Editing a minibinder against a Crp/Fnr family regulator

The target is a Crp/Fnr family transcriptional regulator from Roseateles.

Target sequence: MSSPSNHVPLEITRYIAVQPLFRGINDDDLARIVDHGCSLVRVPRCRNLFSAGDICDSLHIVITGRIKVFALAANGSEKVLELIGPGQSLGESAIFNDQRHGFSALSLSDSLLLRIPKAALVAQIGRDPNFSLRLLAQASQRIQNLLHDVESYCLHSGLQRVVGFLLKGQSDESCAPARPHTVSLPVSKATIASRLSLTPEYFSRVLRELEDEGLIQISRRDIHILQPRELASYTLQ

Starting binder sequence: MDVREEEREVEEKLLKLMKKIMKMMKKFRGNGDDGSKKEFNKKAFKYLKELQKFVDELYELLREEDDDEDDEDDEDD

Here is the predicted structure of the unmutated complex.
């Protein structure tokens, strides 16, 4: 029989210290947060994290993997509202009393999550008012991202949304990528289509048209951007 | 009211809220007494709750949008 290990809190502390929400918080406060019931949660692929209506009592931060936030659309099909990846979080509203999740969440890959209970968050707010500012900044950034998504649907054609997705995947060449590069799809094509408000059939057709134009080449989960400048200009038409 | 108009209304309300948050941040010194810290946290909780309502509203807008089919091929909608 193996002895319980004291290194589990140290492991959690290492993960929490690098997360954007907790960056720069001193080691004593991090230890207090961890000791207030934080845990690492391993979630296999295709597993519900929570369903709409469930009590929202913890913040979850994705360490590895990918989570979808979804609901039933008006026609009964599943609508993917957000994809949550490493460094991003769910359940910030846990700090409020009587909160329930408005939507469902499911893992799209084997995932490792950092769970932070409501009590740990509330205690840290009490210790350091700057933590409240961090929560406000994080919520504000998430809202700006969601506004951008709504604007994109309103202002961009389906083709423009696909092209924007393909070019957005490169962090250091945002405006005019200088050379060919490869985008590895983080999730299934069907999930991406739903996230872009497209049917899977329409998404596949757009990808084929871009490939026929010589702008991209599809190889399994990789999409090679052959002519990034022409692809970017194609969106502007 | 269409989705574009609803989005613009959310954006206007959000801008007003962000101005209130910036004003609160400018007043915060970090070294105030416990009463000052309580008042700051009370405002922060209020604004966090308002921001969560915007998240819920934006999710609902995204939920209501139909998936596009054959936009490129359909010249006569």
């Amino acid at each position: 029989m193996s002895s319980p290990s004291n290194h589990v809190p140290l492991e959690i502390t290492r993960y929490i210290a690098v997360q954007p929400l907790f960056r720069g918080i001193n080691d004593d406060d991090l230890a207090r947060i961890v000791d207030h019931g934080c845990s690492l949660v391993r979630v296999p692929r295709c597993r519900n994290l929570f369903s709409a209506g469930d009590i929202c009592d913890s913040l979850h931060i994705v360490i590895t993997g990918r989570i979808k936030v979804f609901a039933l659309a008006a026609n009964g099909s599943e609508k993917v509202l957000e994809l949550i990846g490493p460094g991003q979080s769910l359940g910030e509203s846990a700090i409020f009393n009587d909160q329930r999740h408005g939507f469902s969440a499911l893992s799209l890959s084997d995932s490792l999550l950092l769970r932070i209970p409501k009590a740990a968050l509330v205690a840290q707010i009490g210790r350091d008012p700057n933590f409240s500012l961090r929560l406000l900044a994080q919520a504000s950034q998430r809202i700006q991202n969601l506004l951008h998504d709504v604007e994109s649907y309103c202002l961009h054609s389906g083709l423009q949304r696909v092209v924007g997705f393909l070019l957005k995947g490169q962090s250091d060449e945002s405006c005019a990528p200088a050379r060919p590069h490869t985008v590895s799809l983080p999730v299934s094509k069907a999930t991406i289509a739903s996230r872009l408000s497209l049917t899977p059939e329409y998404f596949s057709r757009v990808l084929r048209e871009l490939e026929d134009e010589g702008l991209i080449q599809i190889s399994r989960r990789d999409i090679h951007i052959l002519q990034p400048r022409e692809l970017a200009s194609y969106t502007l038409q | 009211m269409d989705v574009r108009e609803e989005e613009r209304e959310v954006e206007e309300k959000l801008l007003k809220l962000m101005k209130k948050i910036m004003k609160m941040m400018k007043k915060f010194r970090g070294n105030g007494d416990d009463g000052s810290k309580k008042e700051f946290n009370k405002k922060a909780f209020k604004y966090l709750k308002e921001l969560q309502k915007f998240v819920d509203e934006l999710y609902e807008l995204l939920r209501e949008e139909d998936d596009d089919e054959d936009d490129e091929d359909d010249e006569d909608d």

All structures and outcomes here are computed rather than measured, with each effect resting on how a model rates the predicted interface.

The first candidate changes the binder's glutamate 65 to leucine, and predicted binding is greatly improved. This position, in the loop after the second helix, rests against target Tyr153 both before and after the edit. Leucine probably suits the aromatic ring better because it offers a nonpolar surface without the cost of shielding a charge from water. Elsewhere, binder Glu72 gains a salt bridge with target Arg205, while binder Leu61 eases away from target Val150. Leu65 is carried forward.

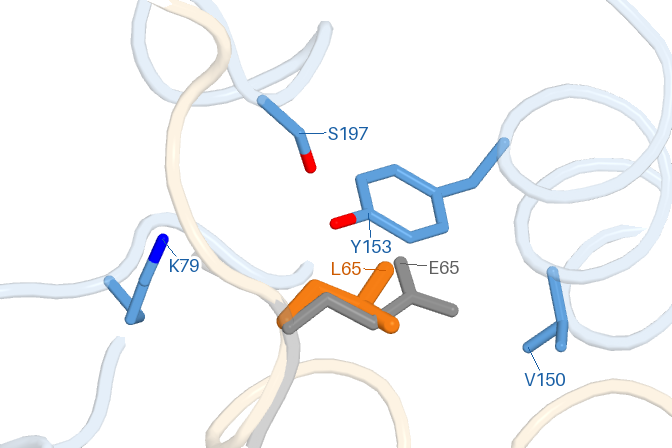
Glutamate 65 to leucine, with the old side chain in gray, the new one in orange and target residues, including Val150 and Tyr153, in blue. These views use one predicted model apiece and draw its polar contacts as dashes; the discussion ignores those that don't recur across predictions.

Changing glutamate 75 to leucine leaves predicted affinity about level with the best design so far. Neither side chain makes a lasting target contact from this site in the third helix, so the leucine appears to have nothing to bury itself against. The salt bridge from binder Glu72 to target Arg205 disappears without evident cost. Glu75 stays.

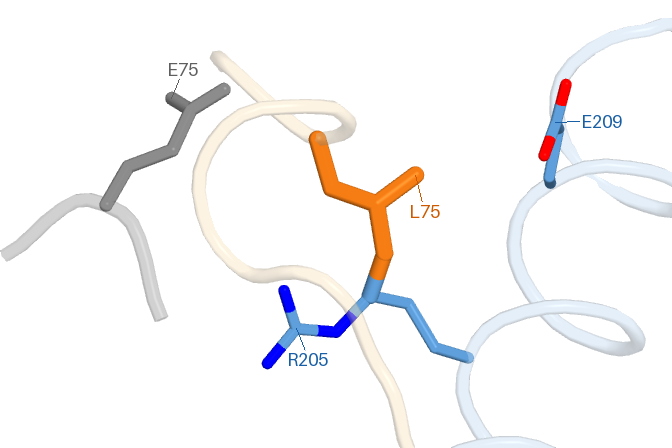
Glutamate 75 to leucine near target Arg205 and Glu209, with the old binder laid onto the new pose.

Serine 36 to glycine, in the second helix, is neither favored nor disfavored by the calculation. The position has no stable contact with the target in either form. Glycine often destabilizes a helix, but no penalty shows here. Binder Val10 and Leu61 pick up contacts with target Leu147 and Val150, respectively, to no clear benefit, and the serine is retained.

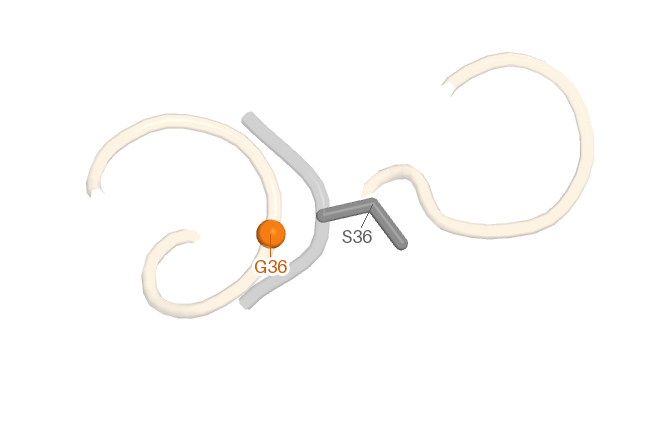
Serine 36 to glycine, with no target residue near enough to draw.

With leucine 61 to methionine, predicted binding is essentially unchanged. The leucine, late in the second helix, only grazes target Val150, whereas the longer, more flexible methionine settles against it. This extra nonpolar contact seems too small to matter, and the edit is not kept.

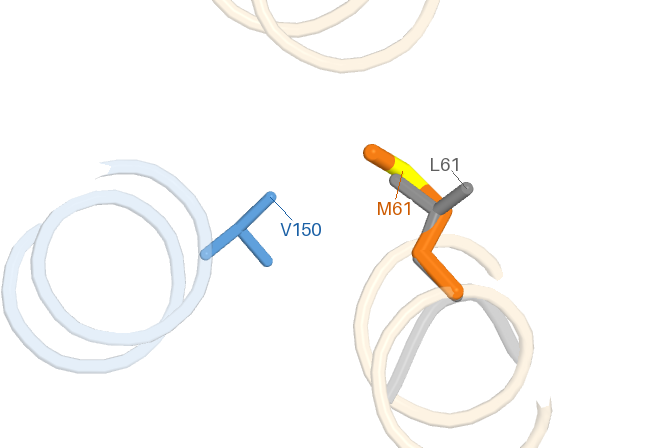
Leucine 61 to methionine beside target Val150.

The next candidate, methionine 18 to phenylalanine, is about as likely to bind, by the model, as the best design so far. Both side chains reach from the first helix to target Ser140. A small polar serine presumably offers an aromatic ring little that it does not already offer methionine. Met18 remains.

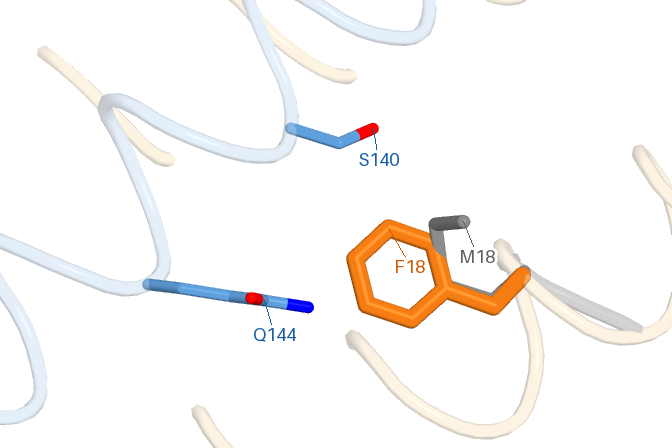
Methionine 18 to phenylalanine near target Ser140 and Gln144.

Tyrosine 59 to alanine is predicted to diminish binding severely. From the second helix, the tyrosine nestles among target Val69, Leu81, Glu82, Phe103 and Leu146 and forms a hydrogen bond with Glu82. It matches this site well, with a ring for the hydrophobic side chains and a hydroxyl for the acidic one. Alanine supplies neither, and the model can no longer place the binder with confidence. This suggests that Tyr59 anchors the interface, and it is retained.

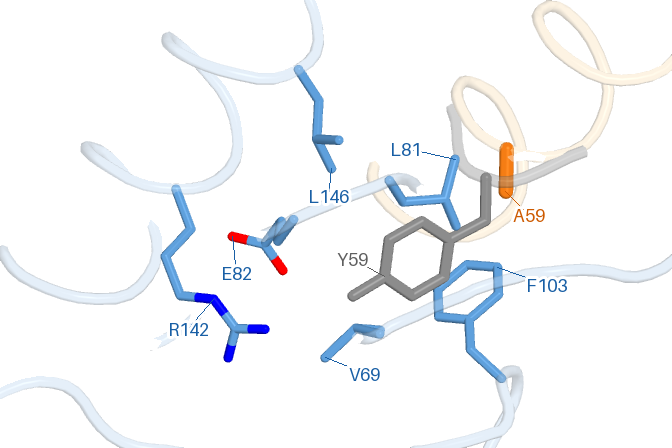
Tyrosine 59 to alanine among target Val69, Leu81, Glu82, Phe103, Arg142 and Leu146.

For isoleucine 21 to threonine, predicted affinity is lower. The isoleucine, in the first helix, lies against target Leu136, while threonine only brushes Leu133 and Leu136. A shorter side chain bearing a hydroxyl probably covers this hydrophobic patch less well. Binder Gln52 also loses hydrogen bonds to target Ser93 and the Ala94 backbone while a few other contacts form, so the cost may not be wholly local. Ile21 stays.

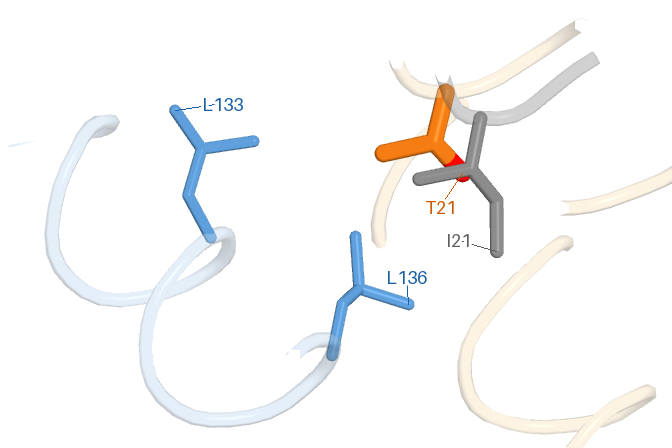
Isoleucine 21 to threonine beside target Leu133 and Leu136.

Editing glutamate 69 to serine makes little difference to predicted binding. In the acidic loop after the second helix, the glutamate leans on target Thr199, and the smaller serine makes only glancing contact with Thr199 and Tyr202. The salt bridge between binder Glu72 and target Arg205 is again lost, which suggests that neither interaction carries much weight. The edit is set aside.

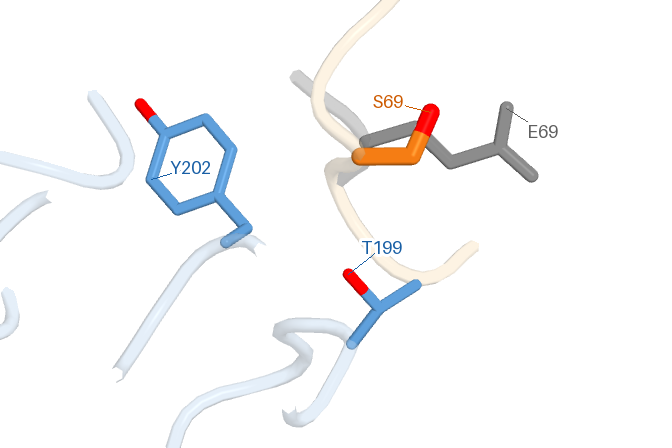
Glutamate 69 to serine near target Thr199 and Tyr202.

Leucine 14 to histidine is predicted to boost binding. The leucine, in the first helix, contacts target Ile143. Histidine preserves that contact and also meets target Ser140, forming a hydrogen bond with it. The likely advantage is that its ring can lie against a nonpolar neighbor while a ring nitrogen pairs with the serine hydroxyl. Binder Leu61 also returns to target Val150, while binder Glu7 draws away from the like-charged target Glu151 and the Glu72 salt bridge drops out. His14 joins Leu65 in the best design so far.

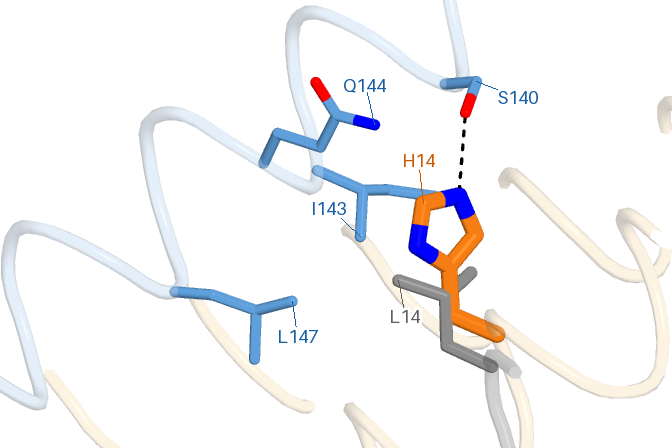
Leucine 14 to histidine among target Ser140, Ile143, Gln144 and Leu147.

On this new background, glutamate 69 to phenylalanine leaves predicted affinity about where it was. The ring gives up the glutamate's closer contact with target Thr199 and only skims Thr199 and Tyr202, much as serine did. With acidic, small polar and aromatic side chains all tolerated, this loop position appears to contribute little through its side chain. Glu69 is kept.

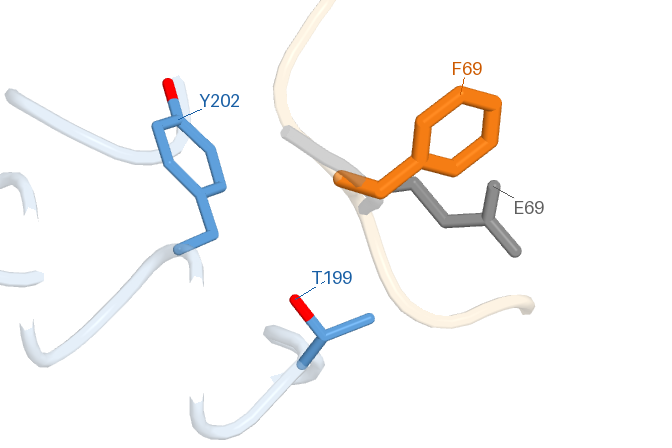
Glutamate 69 to phenylalanine near target Thr199 and Tyr202.

Valine 10 to tryptophan is strongly disfavored by the calculation. In the best design so far, this valine in the first helix fits against target Leu147. Tryptophan, for all its size, scarcely contacts that residue. Binder Glu7 also leaves Leu147 and moves against target Glu151, and binder Leu48 and Gln52 lose their contacts with target Ser93. A plausible reading is that the bulky ring cannot take the valine's place without disturbing how both helices sit. Val10 remains.

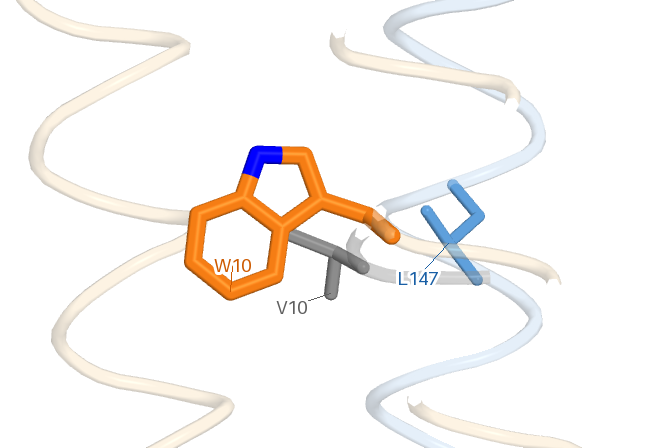
Valine 10 to tryptophan beside target Leu147.

Predicted binding holds steady when the edit is lysine 49 to arginine. The lysine, in the second helix, lies along target Phe96 and forms a salt bridge with Asp98. Arginine keeps the Phe96 contact and adds one with target Asn97, but lacks the salt bridge despite carrying the same charge. The exchange seems roughly even, and the lysine stays.

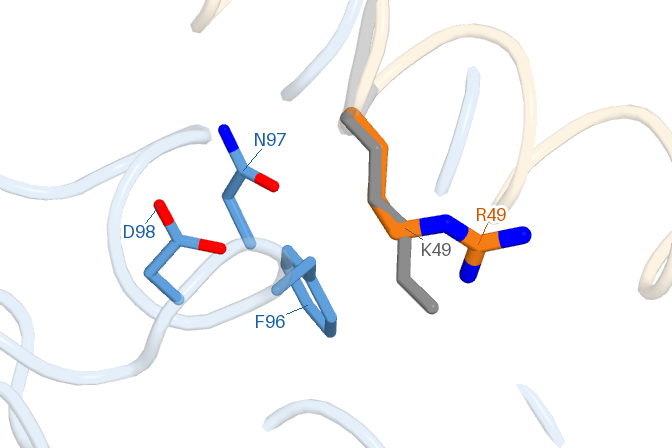
Lysine 49 to arginine near target Phe96, Asn97 and Asp98.

The calculation is indifferent to arginine 63 to phenylalanine, at the end of the second helix. Arginine contacts only target Ala71, whereas phenylalanine spreads across Ala71, Leu72, Ala73 and Lys79 on the target's strands. The contacts do not explain why this wider footprint brings no gain. The edit is not carried forward.

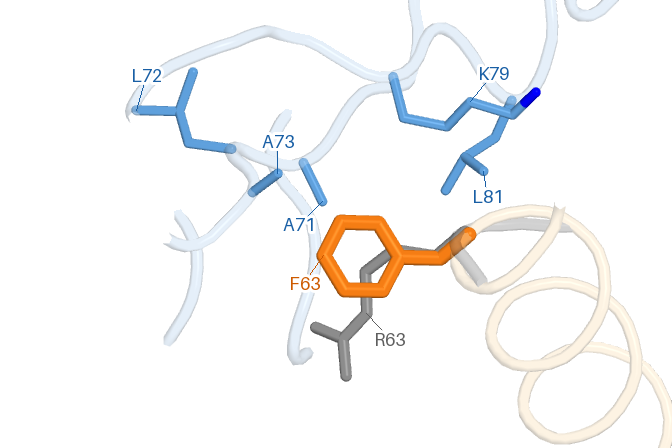
Arginine 63 to phenylalanine by target Ala71, Leu72, Ala73, Lys79 and Leu81.

Changing asparagine 41 to serine gives much the same predicted affinity. The asparagine, early in the second helix, touches target Ile125 and Pro129, and the shorter serine reaches only Ile125. Neighboring binder Phe40 gains a contact with target Ser132, which may make up the difference. Asn41 is retained.

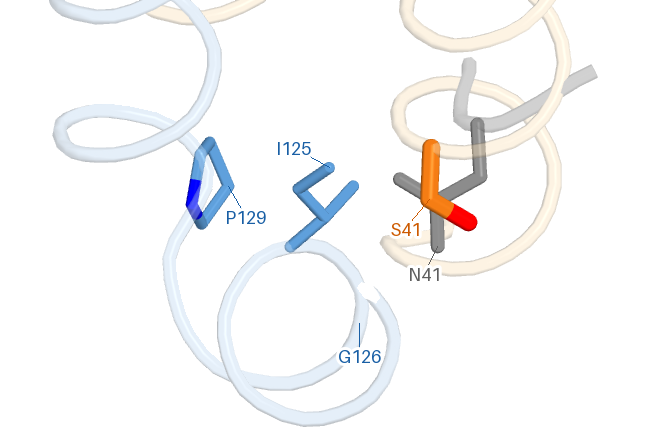
Asparagine 41 to serine near target Ile125, Gly126 and Pro129.

With phenylalanine 54 to valine, predicted binding is about unchanged. Either residue reaches target Ile143 from the second helix, so a smaller hydrophobic side chain appears sufficient. Binder Gln52 loses its hydrogen bonds to target Ser93 and Ala94, while new ones link binder Asn41 to target Ile125 and binder Lys49 to target Asn97. That cautions against blaming the earlier results at positions 10 and 21 on Gln52 alone. Phe54 stays.

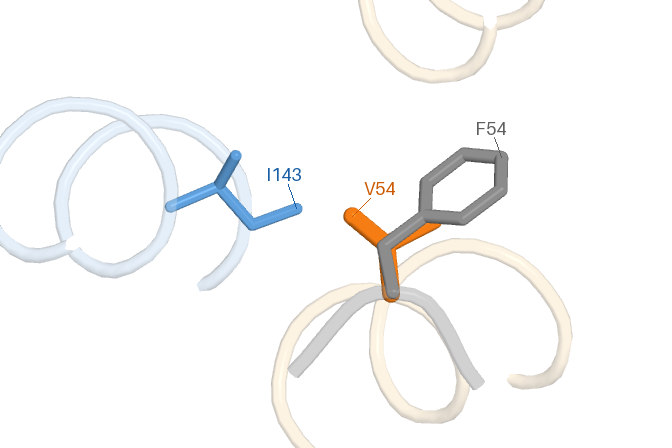
Phenylalanine 54 to valine beside target Ile143.

The best design overall carries two edits, glutamate 65 to leucine and leucine 14 to histidine. Its predicted affinity is far higher than that of the starting binder, and its interface is modelled with confidence.

Final binder sequence: MDVREEEREVEEKHLKLMKKIMKMMKKFRGNGDDGSKKEFNKKAFKYLKELQKFVDELYELLRELDDDEDDEDDEDD

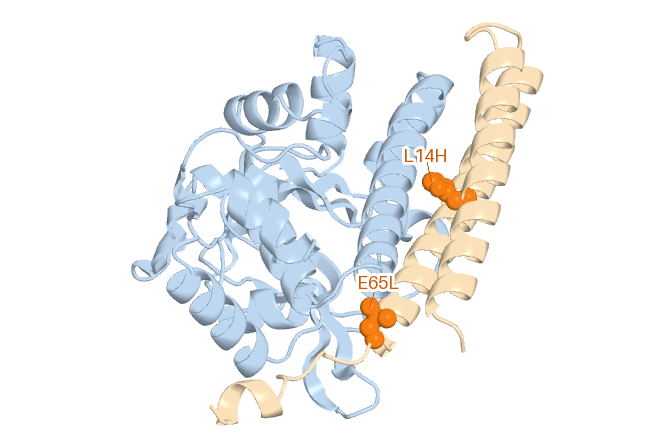
The final complex, with the target in pale blue, the binder in pale orange and the binder's His14 and Leu65 side chains as orange spheres.

Against this target, the predictions favor a binder that lays two helices along the largely hydrophobic stretch from target Leu133 to Val150. They favor tyrosine at binder position 59, with its ring among nonpolar residues and a hydrogen bond to target Glu82. They also favor leucine over glutamate at position 65 against target Tyr153, hydrophobic isoleucine at 21 against target Leu136, compact valine at 10 against target Leu147, and histidine at 14, which both covers target Ile143 and hydrogen bonds to Ser140. Binder Phe45, Leu48, Leu51, Val55 and Leu58 line the modelled interface, and binder Asp67, Asp68 and Asp70 pair with target Lys79, Arg161 and Arg205, respectively, though no candidate tests these positions.

The edits to avoid, by the model, are trimming position 59 to alanine, placing a bulky ring at 10 and making 21 smaller and more polar. The substitutions tried at binder positions 18, 36, 41, 49, 54, 61, 63, 69 and 75 matter little. Added hydrophobic surface or extra contacts do not suffice to raise predicted affinity, and the gains appear to come from matching a side chain's size and polarity to the patch of target it faces.